Nanobody design against a bacterial DUF1667 domain-containing protein

Target, a bacterial DUF1667 domain-containing protein: MEDGNVIIKGEVCKRGKEYLKQEFLEPKRILTSTVVVEQSRSKRLPVRTRTGIPKREIFRAMDELSKVKVQPPIKIGDVIIPNFLGTGVDLLASDDIRD

Starting nanobody, numbered sequentially along the chain: QVQLVESGGGPVEAGGSLRLSCAASGRTSSIHAMAWFRQAPGKEREFLSVLVWNTNVASIADSVKGRFTMSRDPAKITVYLQMNGLKPEDTAVYYCAATSNRGGSGYQYPSDYDDWGQGTQVTVSS

Backbone model:
């Protein structure tokens, strides 16, 4: 059973069924990138999305991440940005930064 | 245990603005995220915004995006909710919440939060 199991494929019109098929075929990728770290010897923090986000969001995601600045302390797994880009997917720290 | 005290609520005319404050005390070093919710009579608590403390990054609910913004003052361990363009439908008790859960999912549900304030009433007259 999938975690996104609120896949309500109820009886919908022909257009509705086609829309649902397109939703399932939407390619997703885990985004990995870095964000600027302030007030630390480390200059950048590696980050990743918790799960895949729509592939079409990747360029916008990279642009938004270029503007993000974080400060220590940070621990691997910390949520850095909840609900990143409104995707329902969180952005997480992929490494520790103590100072 | 983190204690949260909201302030800044009250009556306001439609179209007006208010800034709510939520001061945290106690084990404040444990805070990972703080949030604002509201509850209108007969309704469930509605998520409005969350701020991740270490990053100072806020996420705003679509229903109030463009009208509400969230910010913090780290020296006072306080978060704010700036509310502009207030409407009668914004009438509610506004709650501040905090969580120590660093790896929580989205932080959009009341069950995501460990500590809650008592709430402050906002009443928007037409």
């Amino acid at each position: 059973m999938e975690d996104g199991n609120v896949i309500i494929k109820g009886e919908v019109c022909k257009r509705g069924k086609e829309y649902l098929k397109q939703e399932f075929l939407e390619p997703k990728r885990i985004l990995t990138s870095t964000v600027v770290v302030e007030q630390s010897r480390s200059k950048r923090l590696p980050v990743r999305t918790r799960t895949g986000i729509p592939k079409r969001e990747i360029f916008r995601a990279m642009d938004e991440l270029s503007k993000v600045k974080v400060q220590p302390p940070i621990k691997i797994g910390d949520v850095i940005i909840p609900n990143f880009l409104g995707t329902g997917v969180d952005l997480l720290a992929s490494d520790d930064i103590r100072d | 245990q983190v204690q949260l005290v909201e302030s800044g609520g009250g009556p306001v005319e439609a179209g007006g603005s208010l800034r709510l404050s939520c001061a945290a005390s106690g084990r404040t070093s444990s805070i990972h995220a703080m949030a604002w919710f509201r509850q209108a009579p007969g309704k469930e608590r509605e998520f409005l915004s969350v701020l991740v403390w270490n990053t100072n990054v806020a996420s705003i609910a679509d229903s109030v995006k463009g009208r509400f913004t969230m910010s913090r003052d780290p020296a006072k361990i306080t978060v704010y909710l700036q509310m502009n363009g207030l409407k009668p439908e914004d009438t509610a008790v506004y709650y501040c919440a905090a969580t120590s859960n660093r790896g929580g999912s989205g932080y959009q549900y009341p069950s995501d939060y460990d500590d809650w304030g008592q709430g402050t009433q906002v009443t928007v007259s037409s």

All structures and binding outcomes here are computed predictions, not laboratory measurements.

The first candidate, G106F in the binder's CDR3, is predicted to impair binding. Gly106 hydrogen-bonds through its backbone to the target's Asp90, while the phenylalanine variant cannot be placed reliably on the target. A rigid ring may fit poorly here, though no dependable contacts confirm that. The starting design remains the current lead.

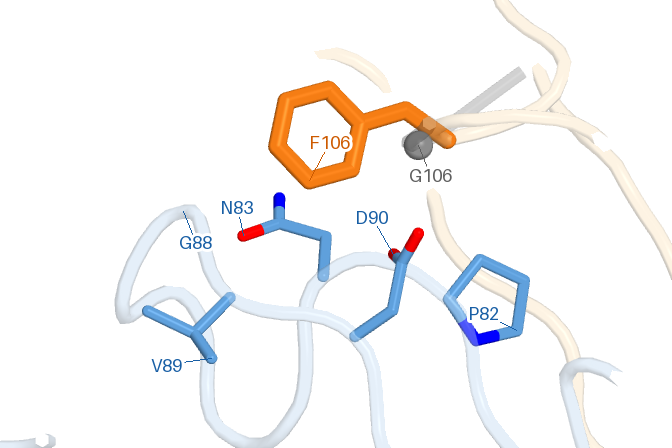
G106F near target Pro82, Asn83, Gly88, Val89 and Asp90, with the old side chain gray, the new one orange and target residues blue. These views use one predicted model apiece and draw its polar contacts as dashes; the text goes by what most predictions agree on, which may be fewer bonds.

With V52N in CDR2, predicted binding is much weaker. The binder's Val52 rests against the target's Pro82, and with asparagine no clear binding mode emerges. A polar amide probably gives up water without finding a hydrogen-bond partner on the nonpolar proline ring. Valine stays.

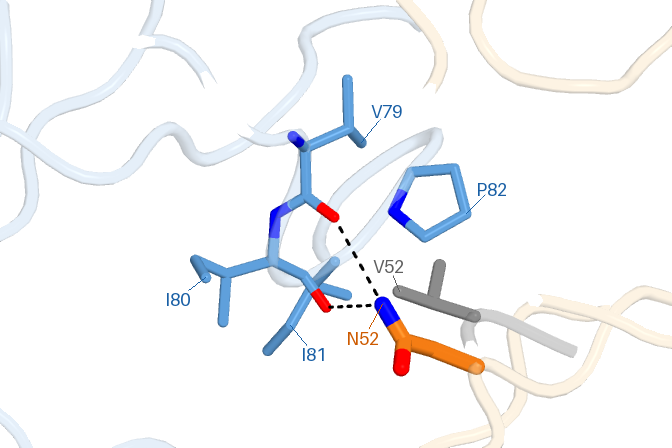
V52N beside target Val79, Ile80, Ile81 and Pro82.

G106M in CDR3 is predicted to improve binding. Methionine keeps the backbone hydrogen bond to the target's Asp90 and adds packing against its Asn83 and Gly88. An unbranched, flexible side chain seems able to settle onto a surface that glycine leaves uncovered and phenylalanine suits poorly. This candidate becomes the current lead.

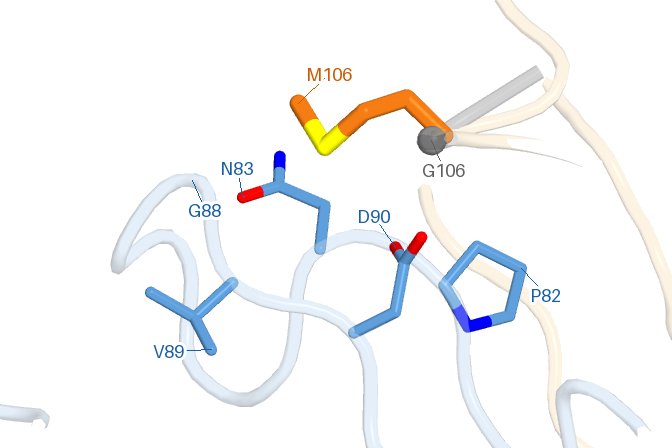
G106M with target Pro82, Asn83, Gly88, Val89 and Asp90.

Predicted affinity decreases sharply with G104E, also in CDR3. The backbone of Gly104 hydrogen-bonds to the target's Arg50, but the glutamate variant yields no trustworthy complex. An acid might look like a natural partner for arginine, yet the target's Asp90 is also in this area and could repel it. The change is dropped.

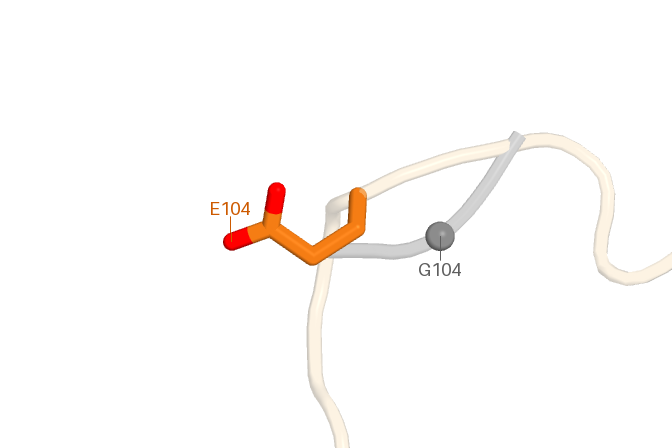
G104E, with no target residue close enough to be drawn.

V57L in CDR2 leaves predicted binding essentially unchanged. Valine contacts the target's Ile81, and the longer leucine reaches its Val68 as well. Either aliphatic side chain appears to suit this hydrophobic patch, and the wider contact brings no evident benefit. The current lead keeps Val57.

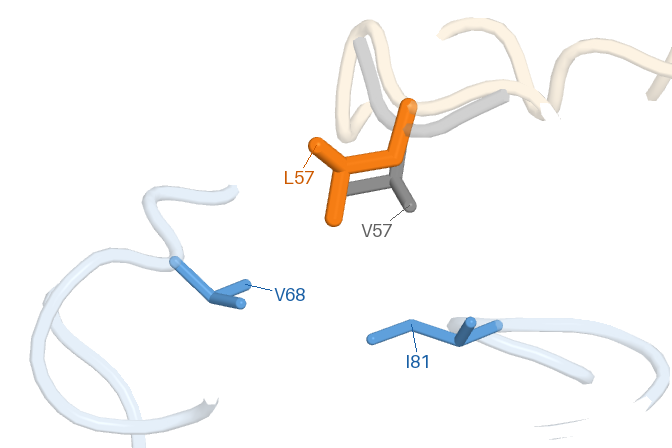
V57L next to target Val68 and Ile81.

M106D is predicted to destabilize the complex severely. Met106 lies against the target's Asn83 and Gly88, with its backbone bonded to Asp90, whereas the aspartate variant has no well-defined placement. The likely cost is both lost packing and a negative charge held close to the target's Asp90. Methionine is retained.

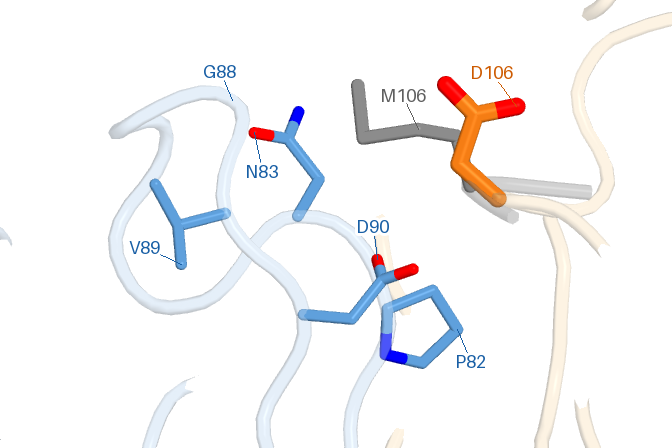
M106D laid onto the earlier design's pose, with target Pro82, Asn83, Gly88, Val89 and Asp90.

Predicted binding is reduced by Y107F in CDR3. Phenylalanine covers the target's Val79 and Pro82 as tyrosine does, but the binder's Val52 loses a contact with target Ile80. The tyrosine hydroxyl has no identified partner on the target, so the contacts explain little, although it may help position the ring or the surrounding loops. Tyr107 stays.

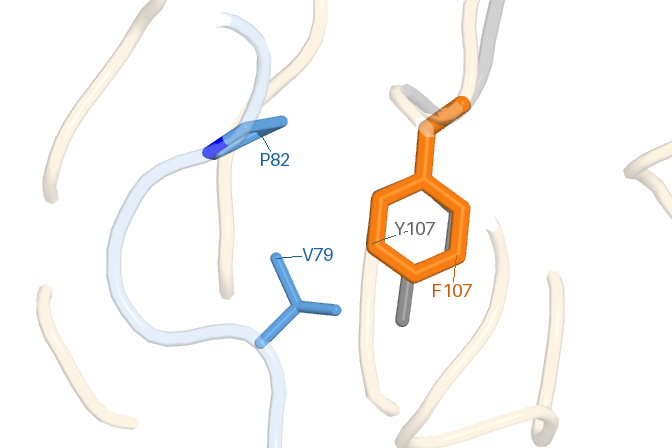
Y107F against target Val79 and Pro82.

At the same position, Y107I is predicted to impair binding greatly. The aromatic ring that lies on the target's Val79 and Pro82 is gone, and the binder's position becomes uncertain. Hydrophobicity alone appears insufficient, perhaps because a shorter, branched side chain cannot reproduce the reach and flat face of a ring. The current lead stands.

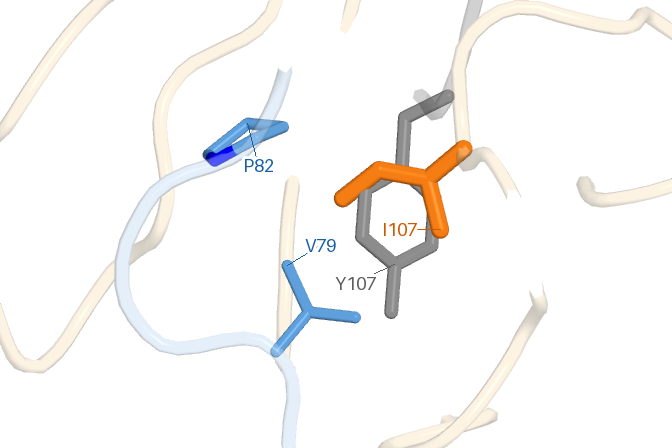
Y107I with target Val79 and Pro82.

G103W in CDR3 gives weaker predicted binding. Gly103 only grazes the target's Arg50, Gly77 and Val79. Tryptophan makes firmer contact with Gly77, but the binder's Val52 comes off target Ile80, and its Arg102 loses a hydrogen bond to the backbone of target Pro73. The bulky indole may gain its local contact by displacing more useful ones, and it is not carried forward.

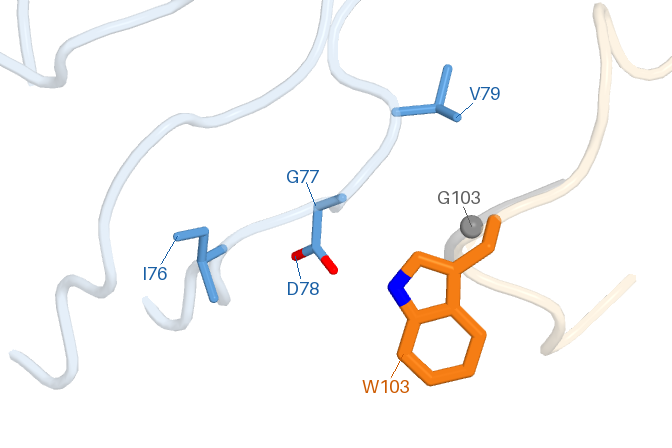
G103W near target Ile76, Gly77, Asp78 and Val79.

Predicted affinity increases with S59D in CDR2. Serine makes only glancing contact with the target's Pro82 and Asn83, while aspartate sits against Asn83 and hydrogen-bonds to it. A carboxylate reaches farther than a serine hydroxyl and is a good acceptor for an amide, which plausibly outweighs the loss of packing between the binder's Val50 and target Pro82. The current lead now carries S59D+G106M.

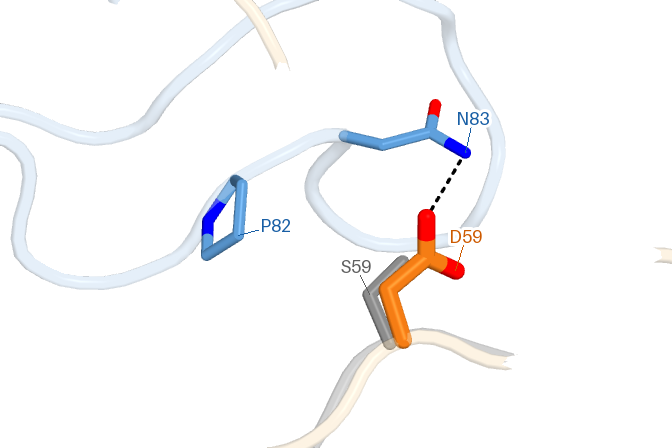
S59D beside target Pro82 and Asn83.

N54I, also in CDR2, is predicted to stabilize the complex. Both residues make the same backbone-to-backbone hydrogen bond with the target's Gln71, so the new side chain shows no direct gain. The neighboring binder residue Thr55, however, now also touches target Val68. Isoleucine is β-branched and may restrict the loop to a shape that seats Thr55 better. The current lead becomes N54I+S59D+G106M.

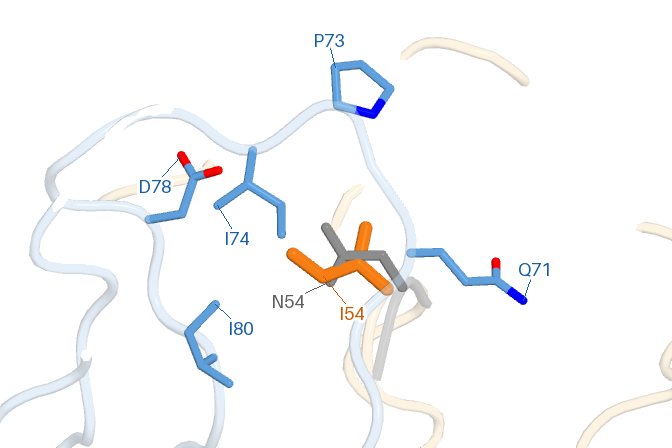
N54I with target Gln71, Pro73, Ile74, Asp78 and Ile80.

Predicted binding is about the same with S105P in CDR3. Serine and proline alike merely brush the target's Arg50 and Asp90. The backbone hydrogen bond to Arg50 passes from the binder's Gly104 to Gly103, while its His32 and Val50 gain contact with target Asp78 and Pro82, respectively. The loop seems to absorb the stiffer residue by rearranging, with no net gain, and Ser105 is kept.

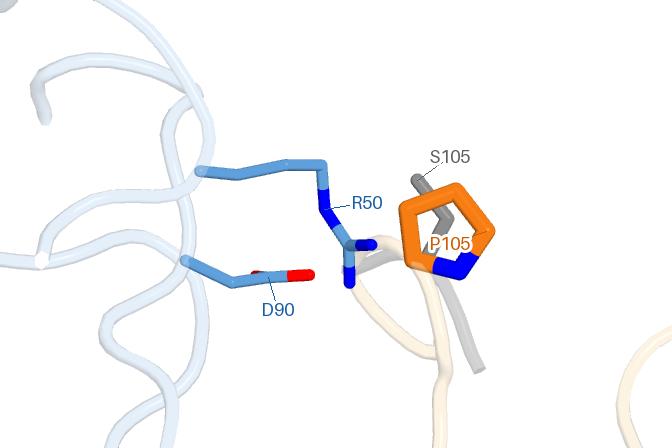
S105P near target Arg50 and Asp90.

With M106E, predicted affinity decreases. Glutamate preserves the backbone hydrogen bond to the target's Asp90 but loses methionine's packing against Asn83 and Gly88. The binder's Thr55 also leaves target Val68, although its Val50 regains target Pro82. Since glutamate is close to methionine in length and aspartate also fares poorly, this site probably prefers a nonpolar chain to an acid. Met106 remains.

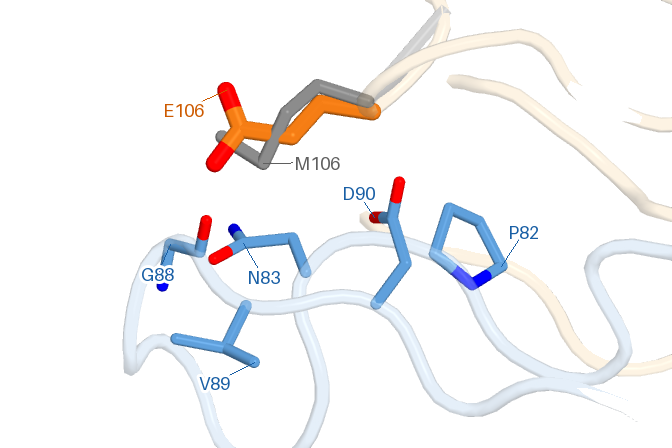
M106E among target Pro82, Asn83, Gly88, Val89 and Asp90.

G103R makes no appreciable difference to predicted binding. Where glycine hardly engages the target, arginine leans on target Gly77 and hydrogen-bonds to the backbone of target Ile76. Unlike tryptophan, it disturbs no other contacts, but the cost of ordering a long, well-hydrated side chain may cancel what it adds. The current lead retains Gly103.

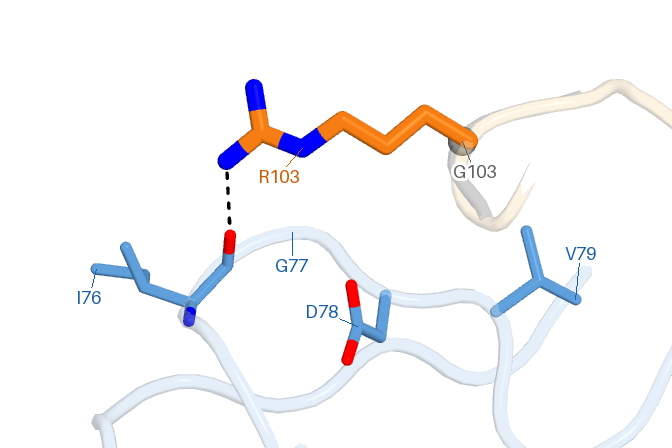
G103R beside target Ile76, Gly77, Asp78 and Val79.

Y107D makes predicted binding far weaker. Tyrosine's packing on the target's Val79 and Pro82 disappears, and aspartate finds no lasting contact in its place. The binder's Met106 shifts from target Asn83 to Val79, its Thr55 loses target Val68, and the bond to target Arg50 moves from Gly104 to Gly103. Renewed contact between binder Val50 and target Pro82 does not compensate. A small charged residue appears badly matched to this nonpolar surface, and the change is discarded.

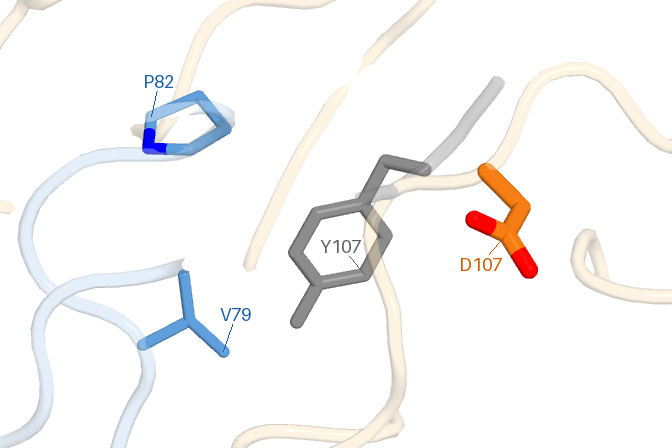
Y107D with target Val79 and Pro82.

Predicted affinity holds roughly steady with G104I. Glycine's backbone hydrogen bond to the target's Arg50 is lost, and isoleucine only skims target Arg50, Val79 and Asp90. A new hydrogen bond from the binder's Ser105 to Asp90 may make up the difference. This tolerance of bulk suggests that glutamate's problem here is its charge, though that change is made on an earlier lead. Gly104 stays.

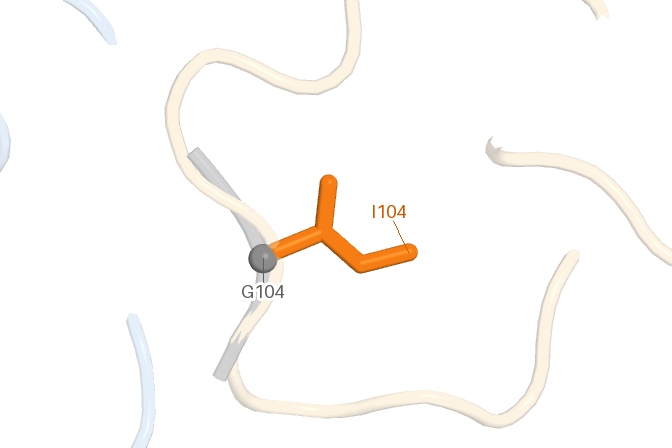
G104I, with no target residue near enough to appear.

H32Y in CDR1 is predicted to destabilize the complex markedly. Tyrosine still hydrogen-bonds to the backbone of the target's Val79, as histidine does, but the surrounding interface shifts. The binder's Thr55 loses target Val68 and Val70, and its Arg102 loses the backbone of target Pro73. In exchange, binder Val50 meets target Pro82, while binder Asn56 and Ser105 hydrogen-bond to the target's Lys69 backbone and Asp90, respectively. The longer side chain may keep its bond only by pushing the binder into a poorer fit. His32 is retained.

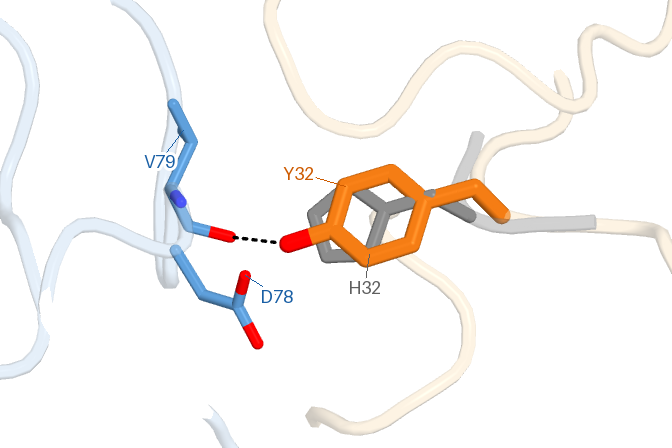
H32Y next to target Asp78 and Val79.

With G104S, predicted binding is effectively unchanged. Serine sits at the fringe of the target's Arg50, Val79 and Asp90, and the backbone hydrogen bond to Arg50 is taken over by the binder's Gly103. Binder Val50 also returns to target Pro82. This stretch of CDR3 again seems able to trade one polar contact for another, and the current lead keeps its glycine.

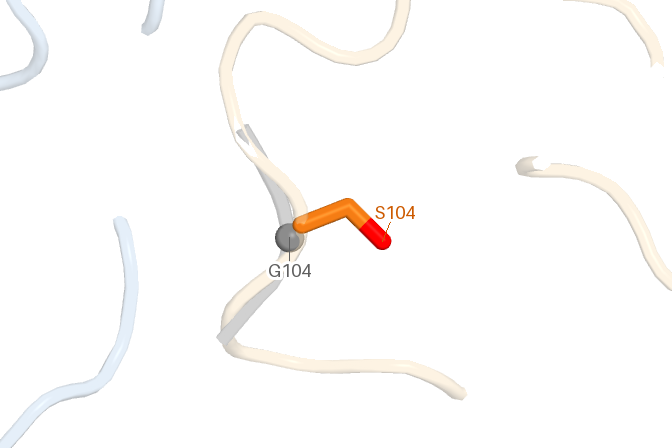
G104S, with no target residue within drawing distance.

The best design overall is N54I+S59D+G106M. Its predicted binding is much stronger than that of the starting nanobody, and its interface is modelled with confidence.

Final sequence: QVQLVESGGGPVEAGGSLRLSCAASGRTSSIHAMAWFRQAPGKEREFLSVLVWITNVADIADSVKGRFTMSRDPAKITVYLQMNGLKPEDTAVYYCAATSNRGGSMYQYPSDYDDWGQGTQVTVSS

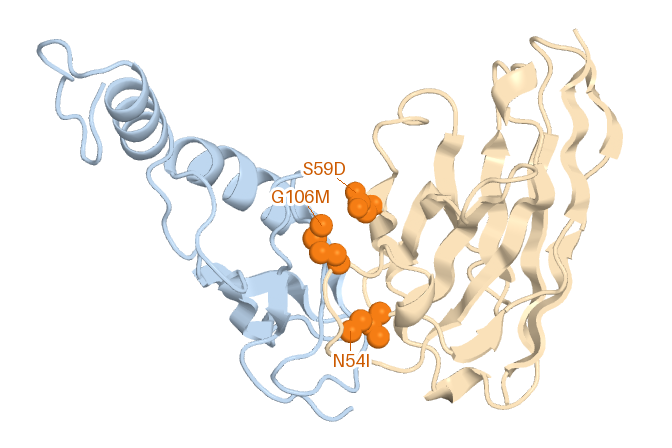
The whole final complex, with the target pale blue, the binder pale orange and the side chains of Ile54, Asp59 and Met106 as orange spheres.

The predictions favor a binder that follows the target from Asp78 to Asn83, pairing with its backbone and covering its nonpolar side chains. The binder's His32 and Arg102 hydrogen-bond to the backbone of target Val79, and Arg102 also forms a salt bridge with Asp78 and bonds to the Pro73 backbone. Binder Thr55 bonds to the backbone of target Ile80 and lies against Val68, Val70 and Ile80. Neither Thr55 nor Arg102 is varied, so their importance is inferred from contacts alone.

Around this core, the predictions favor histidine at binder position 32, a small hydrophobic residue at 52 against target Pro82, and an aromatic ring at 107, preferably tyrosine, over target Val79 and Pro82. Valine or leucine serves at 57 against target Ile81. The predicted gains come from flexible, uncharged methionine at 106 against target Asn83 and Gly88, aspartate at 59 as a hydrogen-bond partner for Asn83, and isoleucine at 54, which probably acts through loop shape.

The predictions disfavor acids at binder positions 104, 106 and 107, asparagine at 52, isoleucine at 107, and larger aromatic side chains at 32, 103 and 106. Positions 103 to 105 accept several other changes without a predicted gain, and an added contact is worth judging alongside what happens to the rest of the interface.